Mutations in an antibody Fv directed against a bacterial GSKIP domain-containing protein

The target is a bacterial GSKIP domain-containing protein: MRHVADIPHPDMKLTLLAWNGKYLLKCEQGSLEQTYKVSEMDLLGSDAELPKLLDDAFVAAVLRRFAEMRADFAAALERQDLV

Starting Fv, numbered sequentially along each chain: VH: EVTLKESGPALVKPTQTLTLTCTFSGFSLSTEFIGAGWIRQPPGKALEWLANIYTPSKNRYNPSLKNRLTISKDTSKNQVVLTMTNMDPVDTATYYCARIRWPALAVWGQGTMVTVSS VL: DIQMTQSPSSLSASVGDRVTITCLASEDIYDQLAWYQQKPGKAPKLLIYAADNLESGVPSRFSGSGSGTDYTLTISSLQPEDFATYYCQQSLNGLYTFGGGTKVEIK

Predicted starting complex, target first:
């Protein structure tokens, strides 16, 4: 697995990776993680263009998903009396 | 290995503007992304966060100091720059820069002592 | 603004002791908490990030735990090099706040 870039963001950790003919955009916030994969062969341009995916609209969607994921996981833990 | 070094005046008079630079080694701001922050520590006191820069358009400032602070990158000099206006003797502290790895400050410079007095 | 209340402000301990330091946030910070060690005249060093992740090169006797508003740093068996001041720091919304610090001294 090759590390391509760290992309600094105030609300989450963003890492761009290359693995097995794919690019991976890894988004991390605490104990939660979202990973987006795309084939290198399906991309127009080079991996220097991949940070453009992190526009305001996509970032907002990722953060919204983290909020939903956090709420759902917390509720699941509470339903089972694990917290 | 990425290292950071703070530089700036050791002595500043009240009301003057402080400019501090954080110089990176082992890393190029012109070809790579990096987040950096500034933190200060008055003698014998706790750490106080000042500002973070992620991109030229994504900065965060300590709300109690935001009107006095500006943080920027100078990629041609491999530097992050902090400007703090209207200095006062209570601003006497050691000033640190640090590399951000969300949600924390992963690598710190050695610090530079800034004294504010007449 | 999020306040971080760190306790105790100081403690005395012997080599081999289990040491526990607590940080309370004024609101939920969603595990966005870091712990730092600082020795006199030196810059802080990152120990734990995102509440419970051990930074590379940090000894395994250090551990972080907690969630929500309550977070804890534990040193399972205190060593001579662990006598220092420890700080917590929250990063919610990209606005950092440090705790007041805990000085760990030789008994």
């Amino acid at each position: 697995m090759r590390h391509v870039a760290d992309i600094p963001h105030p609300d989450m950790k963003l890492t761009l990776l290359a693995w097995n003919g794919k690019y991976l955009l890894k988004c991390e916030q605490g104990s939660l993680e979202q990973t987006y994969k795309v084939s290198e062969m399906d991309l127009l341009g080079s991996d220097a263009e991949l940070p453009k995916l992190l526009d305001d609209a996509f970032v907002a969607a990722v953060l919204r998903r983290f909020a939903e994921m956090r709420a759902d996981f917390a509720a699941a833990l509470e339903r089972q009396d694990l917290v | 290995e990425v290292t950071l070094k703070e530089s700036g005046p050791a002595l500043v008079k009240p009301t003057q503007t402080l400019t501090l630079t954080c110089t990176f080694s082992g890393f190029s701001l012109s070809t790579e992304f990096i987040g950096a922050g500034w933190i200060r520590q008055p003698p014998g006191k706790a750490l106080e966060w000042l500002a973070n820069i992620y991109t030229p358009s994504k900065n965060r400032y300590n709300p109690s100091l935001k009107n006095r602070l500006t943080i920027s990158k100078d990629t041609s000099k491999n530097q992050v720059v902090l400007t703090m206006t209207n200095m006062d003797p209570v601003d006497t502290a050691t000033y640190y820069c640090a590399r951000i790895r969300w949600p924390a400050l992963a690598v710190w410079g050695q610090g530079t002592m800034v004294t504010v007095s007449s | 603004d999020i306040q971080m209340t760190q306790s105790p402000s100081s403690l005395s301990a012997s080599v081999g002791d289990r040491v526990t330091i607590t940080c309370l946030a004024s609101e939920d910070i969603y595990d966005q908490l870091a712990w730092y060690q600082q020795k006199p005249g030196k810059a802080p060093k990152l120990l734990i990030y995102a509440a419970d992740n051990l930074e590379s090169g940090v000894p395994s006797r250090f551990s972080g735990s907690g969630s929500g508003t309550d977070y804890t740093l534990t040193i399972s068996s205190l060593q001579p090099e662990d006598f220092a001041t420890y700080y917590c720091q929250q990063s919610l919304n990209g606005l950092y706040t440090f705790g007041g610090g805990t000085k760990v001294e030789i008994k």

All structures and effects on binding are predicted by a computational model, not measured.

(1) The first mutant changes Y to N at heavy position 54 and R to S at heavy position 60, both in CDR-H2. The starting design, which is the incumbent, cannot be placed reliably on the target, so neither residue has assignable contacts. Predicted affinity decreases. The mutant's placement is also uncertain, leaving no structural explanation.

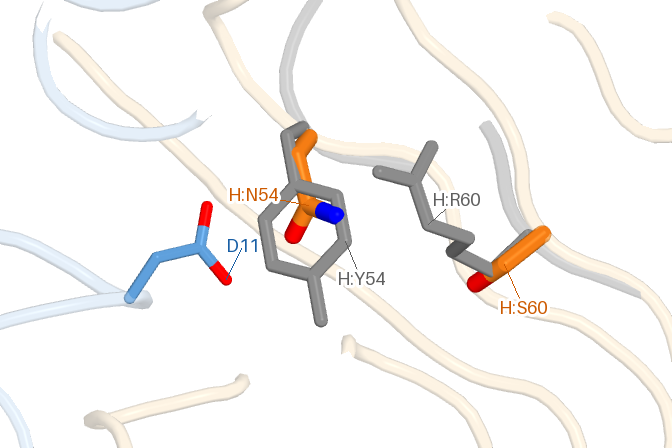
Y to N at heavy position 54 and R to S at heavy position 60 near target D11, overlaid in the mutant's pose, with old side chains gray, new ones orange and target residues blue. Only one of the repeated predictions is pictured each time, with dashes for its possible hydrogen bonds; the discussion ignores those that don't recur across predictions.

(2) Y to M at heavy position 54 is paired with D to T at light position 31, in CDR-L1. Neither original residue has known partners. Predicted affinity again decreases, and no dependable binding mode emerges to show why.

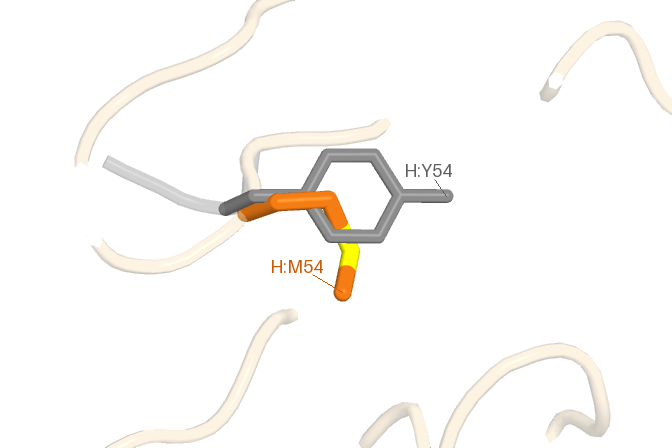
Y to M at heavy position 54, with no target residue near enough to draw.

(3) W to D at heavy position 102 replaces a large CDR-H3 aromatic, its contacts undefined, with a small acid. The result is a decrease in predicted affinity. The modelled complex remains too uncertain to interpret.

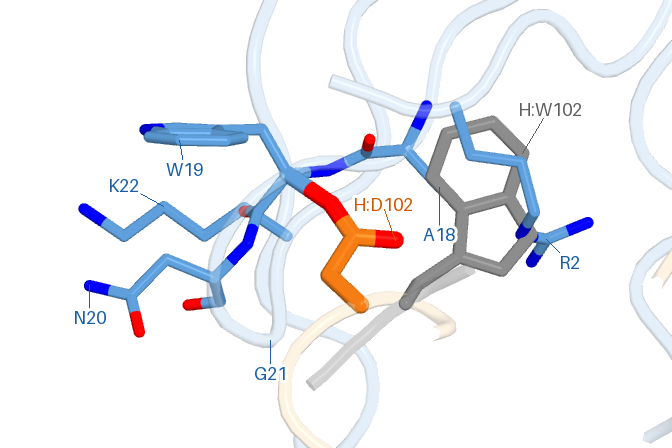
W to D at heavy position 102, with target R2, A18, W19, N20, G21 and K22.

(4) Y to M at heavy position 54 is made alone in the starting design. Predicted affinity decreases, with the binding mode still unresolved. Methionine here is thus unfavorable even without the light-chain mutation of mutant 2.

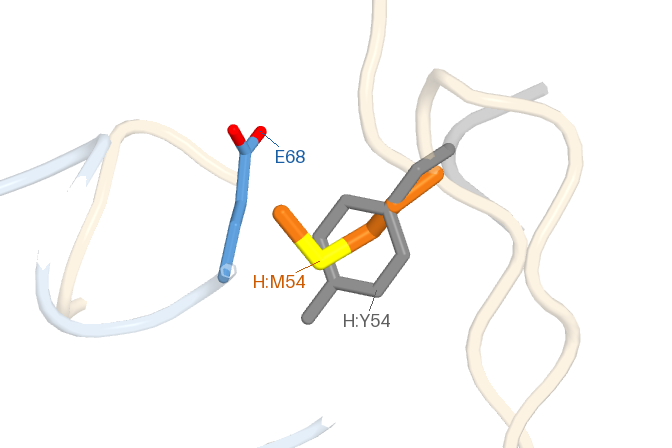
Y to M at heavy position 54, with target E68.

(5) S to F at heavy position 57 replaces a small polar CDR-H2 residue that has no assignable contacts. Predicted affinity increases, and the mutant becomes the incumbent. The Fv now adopts a credible pose, with heavy F57 against target I7, P8, H9, L14 and L54. The phenyl ring probably anchors the antibody by covering a largely nonpolar patch that serine is too small and polar to exploit.

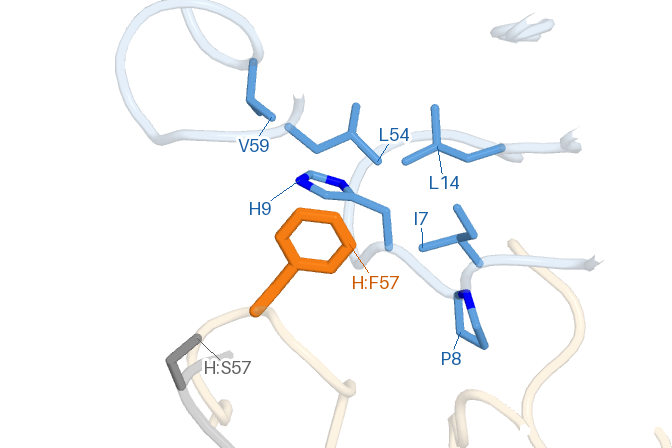
S to F at heavy position 57, with target I7, P8, H9, L14, L54 and V59.

(6) This mutant combines Y to M at heavy position 54 with W to I at heavy position 102. In the incumbent, heavy Y54 lies along target loop residues P8, H9 and P10. Heavy W102 hydrogen-bonds to the target P10 backbone and contacts target P10, D11, M12, K13 and Q29. Predicted affinity decreases sharply. The pose becomes unreliable, plausibly because two rings holding the same loop are removed, though their contributions cannot be separated.

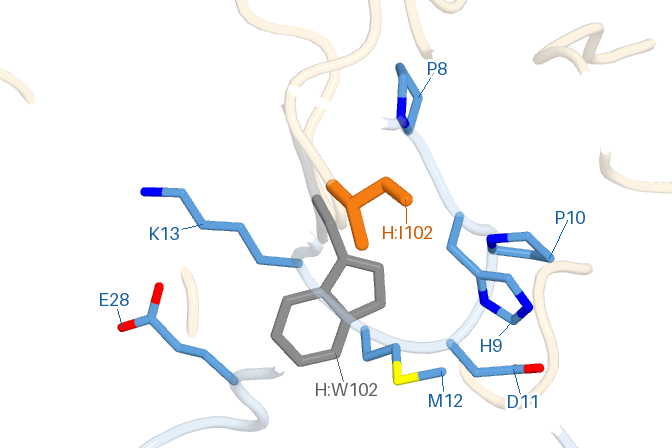
W to I at heavy position 102, with target P8 through K13 and E28.

(7) Y to P at heavy position 54 accompanies G to Y at light position 94, in CDR-L3. The original tyrosine rests on target P8 through P10, while the glycine only grazes target P10 and D11. A large decrease in predicted affinity follows, and the model no longer settles on a placement. Proline may distort CDR-H2 while removing the aromatic ring, and the new tyrosine may crowd the target loop.

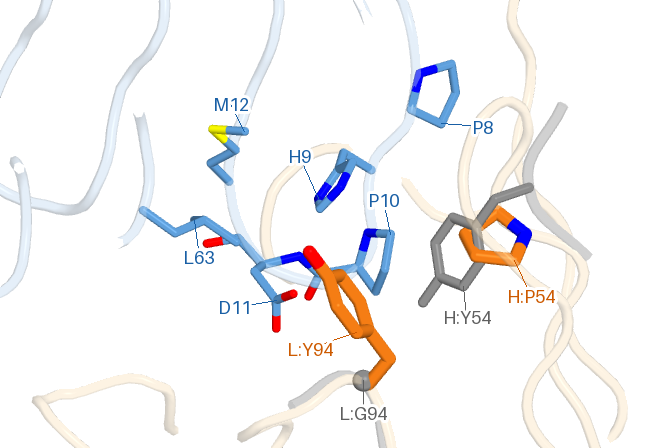
G to Y at light position 94 and Y to P at heavy position 54, with target P8 through M12 and L63.

(8) The mutations are P to W at heavy position 56, in CDR-H2, and A to D at heavy position 106, in CDR-H3. The proline brushes target I7, and the alanine has no consistent partner. Predicted affinity increases, and both mutations are carried forward. Heavy W56 lies against target P51 and hydrogen-bonds to its backbone, while heavy D106 makes no lasting contact. Heavy F57 also reaches target P10, and the light G94 backbone gains a hydrogen bond to target D11. These additions may explain the gain, but neither mutation is tested alone.

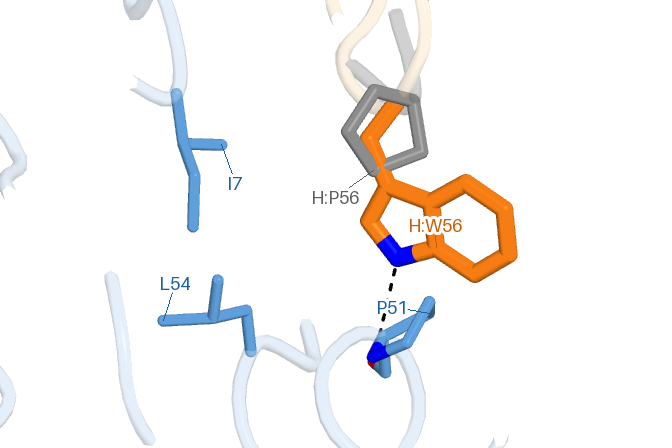
P to W at heavy position 56, with target I7, P51 and L54.

(9) W to Y at heavy position 56 and F to V at heavy position 57 alter, respectively, the residue bonded to target P51 and the ring covering target I7 through P10, L14 and L54. Predicted affinity decreases. Heavy Y56 touches target P51 without the hydrogen bond, heavy V57 reaches only target H9 and P10, and light G94 loses its bond to target D11. Poorer coverage of the nonpolar patch is a likely contributor.

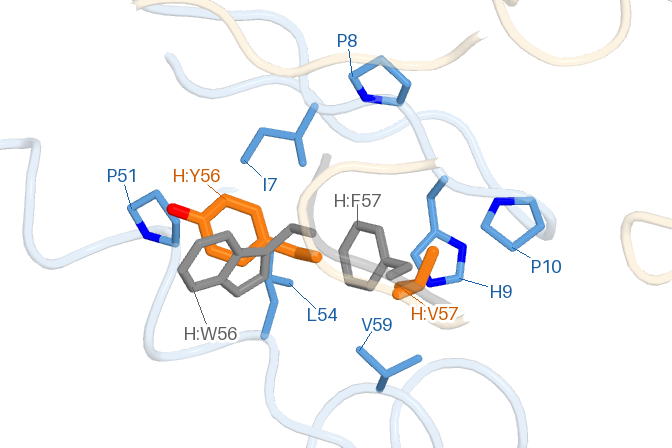
W to Y at heavy position 56 and F to V at heavy position 57, with target I7 through P10, P51, L54 and V59.

(10) W to G at heavy position 102 removes the side chain that bonds to the target P10 backbone and contacts target P10 through M12 and Q29. Predicted affinity decreases steeply. Heavy G102 merely skims target K13, and a new hydrogen bond from the light N93 backbone to target D11 does not compensate. This single mutation isolates the value of the tryptophan, which presumably comes from its broad surface and its NH donor.

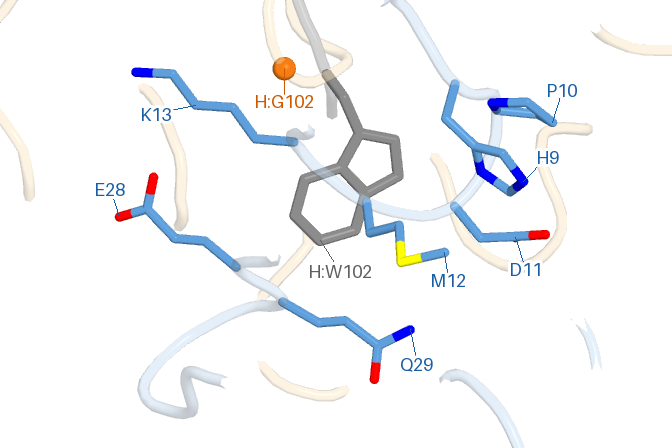
W to G at heavy position 102, with target H9 through K13, E28 and Q29.

(11) G to A at heavy position 35, in CDR-H1, is combined with W to L at heavy position 56. The glycine scarcely meets target P8, whereas the tryptophan both contacts and hydrogen-bonds to target P51. Predicted affinity increases, making this mutant the incumbent. Heavy A35 sits against target P8, heavy L56 contacts target I7, and the light N93 backbone bonds to target D11. The bond to target P51 is evidently dispensable; closer nonpolar packing around target I7 and P8 may outweigh it, though neither mutation can be credited separately.

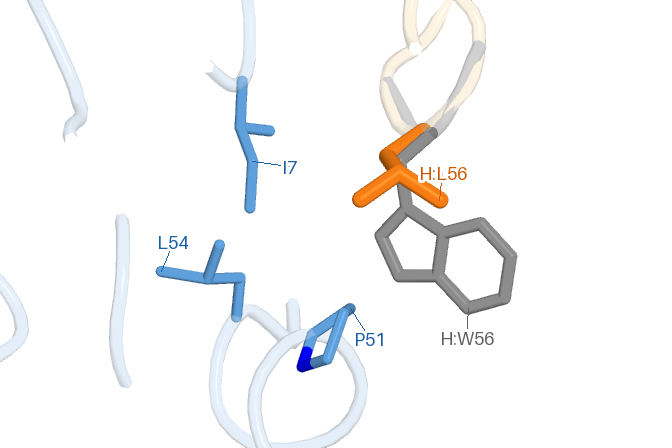
W to L at heavy position 56, with target I7, P51 and L54.

(12) This mutant carries W to Y at heavy position 102 and L to M at light position 92, in CDR-L3. The tryptophan spans target P10 through K13 and Q29, and the leucine grazes target D11. Predicted affinity decreases markedly. Heavy Y102 contacts only target K13, without the bond to target P10, and light M92 stays marginal. Heavy P103 now meets target M12 and light Q32 meets target D11, but light G94 loses its hydrogen bond. An aromatic ring alone seems insufficient to replace the indole.

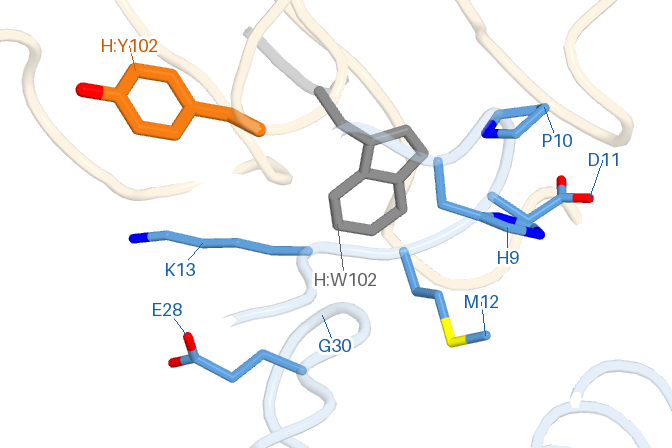
W to Y at heavy position 102, with target H9 through K13, E28 and G30.

(13) Y to F at heavy position 54 and W to S at heavy position 102 change the two rings that together cover target P8 through K13. There is a large decrease in predicted affinity. Heavy F54 keeps all the tyrosine's partners, whereas heavy S102 retains only target K13. Loss of the tryptophan is the likelier cause, in line with mutant 10.

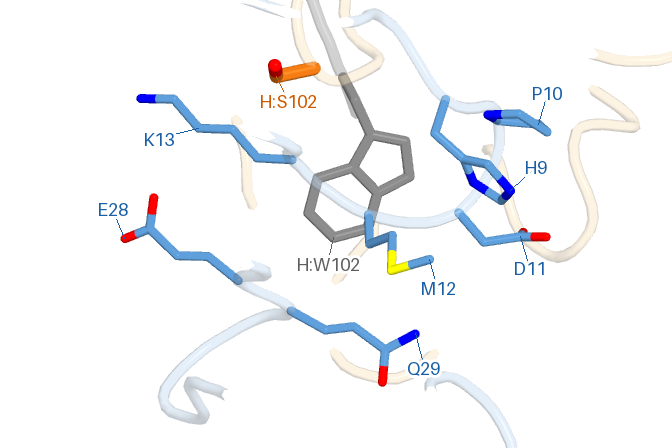
W to S at heavy position 102, with target H9 through K13, E28 and Q29.

(14) I to R at heavy position 34, in CDR-H1, and L to K at light position 92 replace residues that lightly touch target P8 and D11, respectively. Predicted affinity decreases. Heavy R34 rests on target P8, but light K92 finds no stable partner, even in the acidic target D11. Light Y30 gains contact with target Q29, and light G94 forms a main-chain hydrogen bond with target P10. Heavy W102, however, loses its packing against target P10 and Q29, which may cost more than these additions supply.

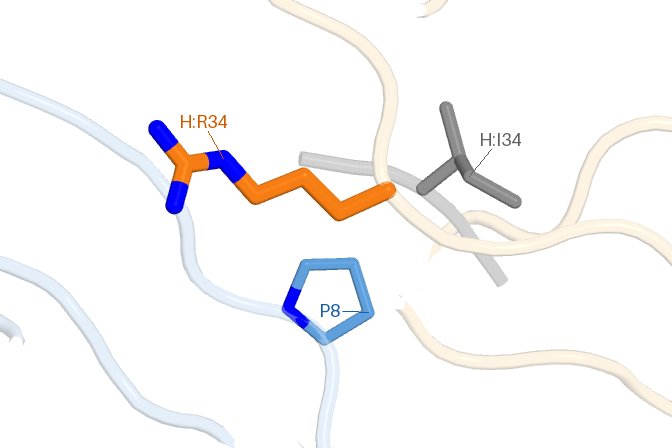
I to R at heavy position 34, with target P8.

(15) Y to R at heavy position 54 is joined by R to G at heavy position 60. The tyrosine lines target P8 through P10, and the original arginine leans on target P10. Predicted affinity decreases greatly, and no trustworthy pose remains. Changing both residues probably deprives the target loop of support.

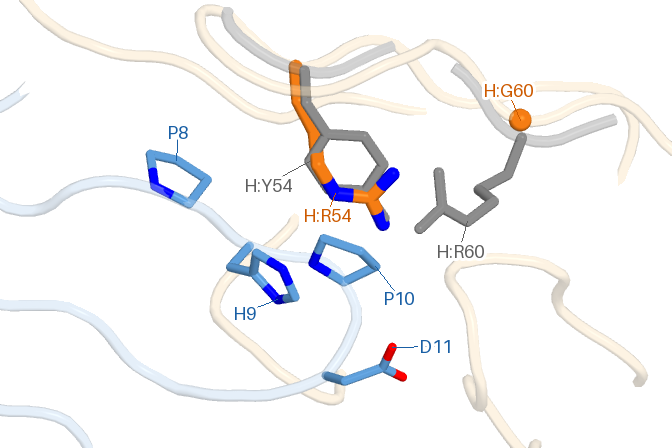
Y to R at heavy position 54 and R to G at heavy position 60, with target P8 through D11.

(16) Y to D at heavy position 54 changes only the residue lying on target P8, H9 and P10. Predicted affinity decreases sharply, and the placement becomes uncertain. A short, charged side chain is presumably a poor substitute for an aromatic face against proline and histidine rings.

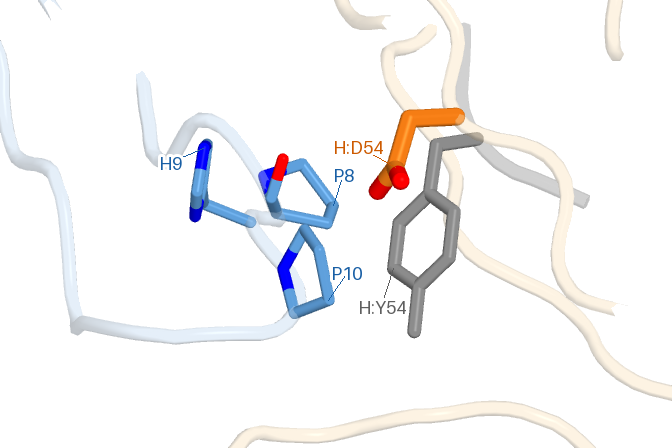
Y to D at heavy position 54, with target P8, H9 and P10.

The best design is mutant 11, with a moderately confident interface and a large increase in predicted affinity over the start. Its mutations are all in the heavy chain: G to A at position 35, P to L at position 56, S to F at position 57 and A to D at position 106.

Final Fv: VH: EVTLKESGPALVKPTQTLTLTCTFSGFSLSTEFIAAGWIRQPPGKALEWLANIYTLFKNRYNPSLKNRLTISKDTSKNQVVLTMTNMDPVDTATYYCARIRWPALDVWGQGTMVTVSS VL: DIQMTQSPSSLSASVGDRVTITCLASEDIYDQLAWYQQKPGKAPKLLIYAADNLESGVPSRFSGSGSGTDYTLTISSLQPEDFATYYCQQSLNGLYTFGGGTKVEIK

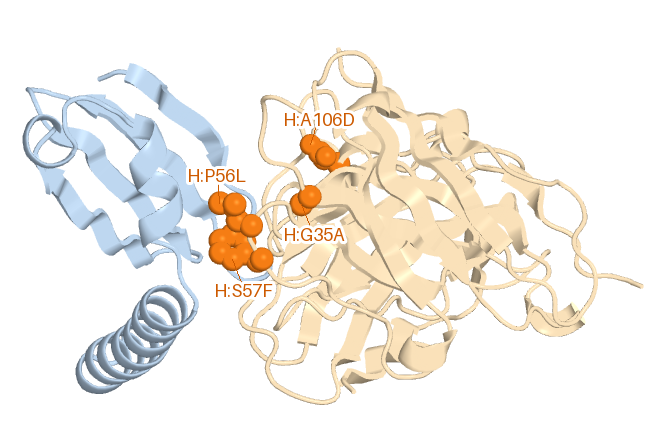
The whole final complex, with the target pale blue, the binder pale orange and side chains that differ from the start as orange spheres.

The predictions favor a binder that surrounds the target loop from P8 to M12 with three aromatic residues. Heavy F57 covers the adjoining nonpolar patch of target I7, L14 and L54, heavy Y54 lines target P8 through P10, and heavy W102 spans target P10 through K13 while bonding to the P10 backbone. Phenylalanine preserves the contacts at heavy position 54, but its effect alone is untested.

Around this core, the favored design has modest nonpolar side chains, with heavy A35 on target P8 and heavy L56 on target I7. Heavy F33 contacts target A5, I7 and P51, heavy R60 contacts target P10, and light Y30 contacts target R70. The light N93 and G94 backbones hydrogen-bond to target D11.

The predictions disfavor every tested replacement of heavy W102 and every tested nonaromatic residue at heavy position 54. On the weaker evidence of paired mutations, they also argue against shrinking heavy F57 or R60, enlarging light G94, or adding positive charge at heavy position 34 and light position 92.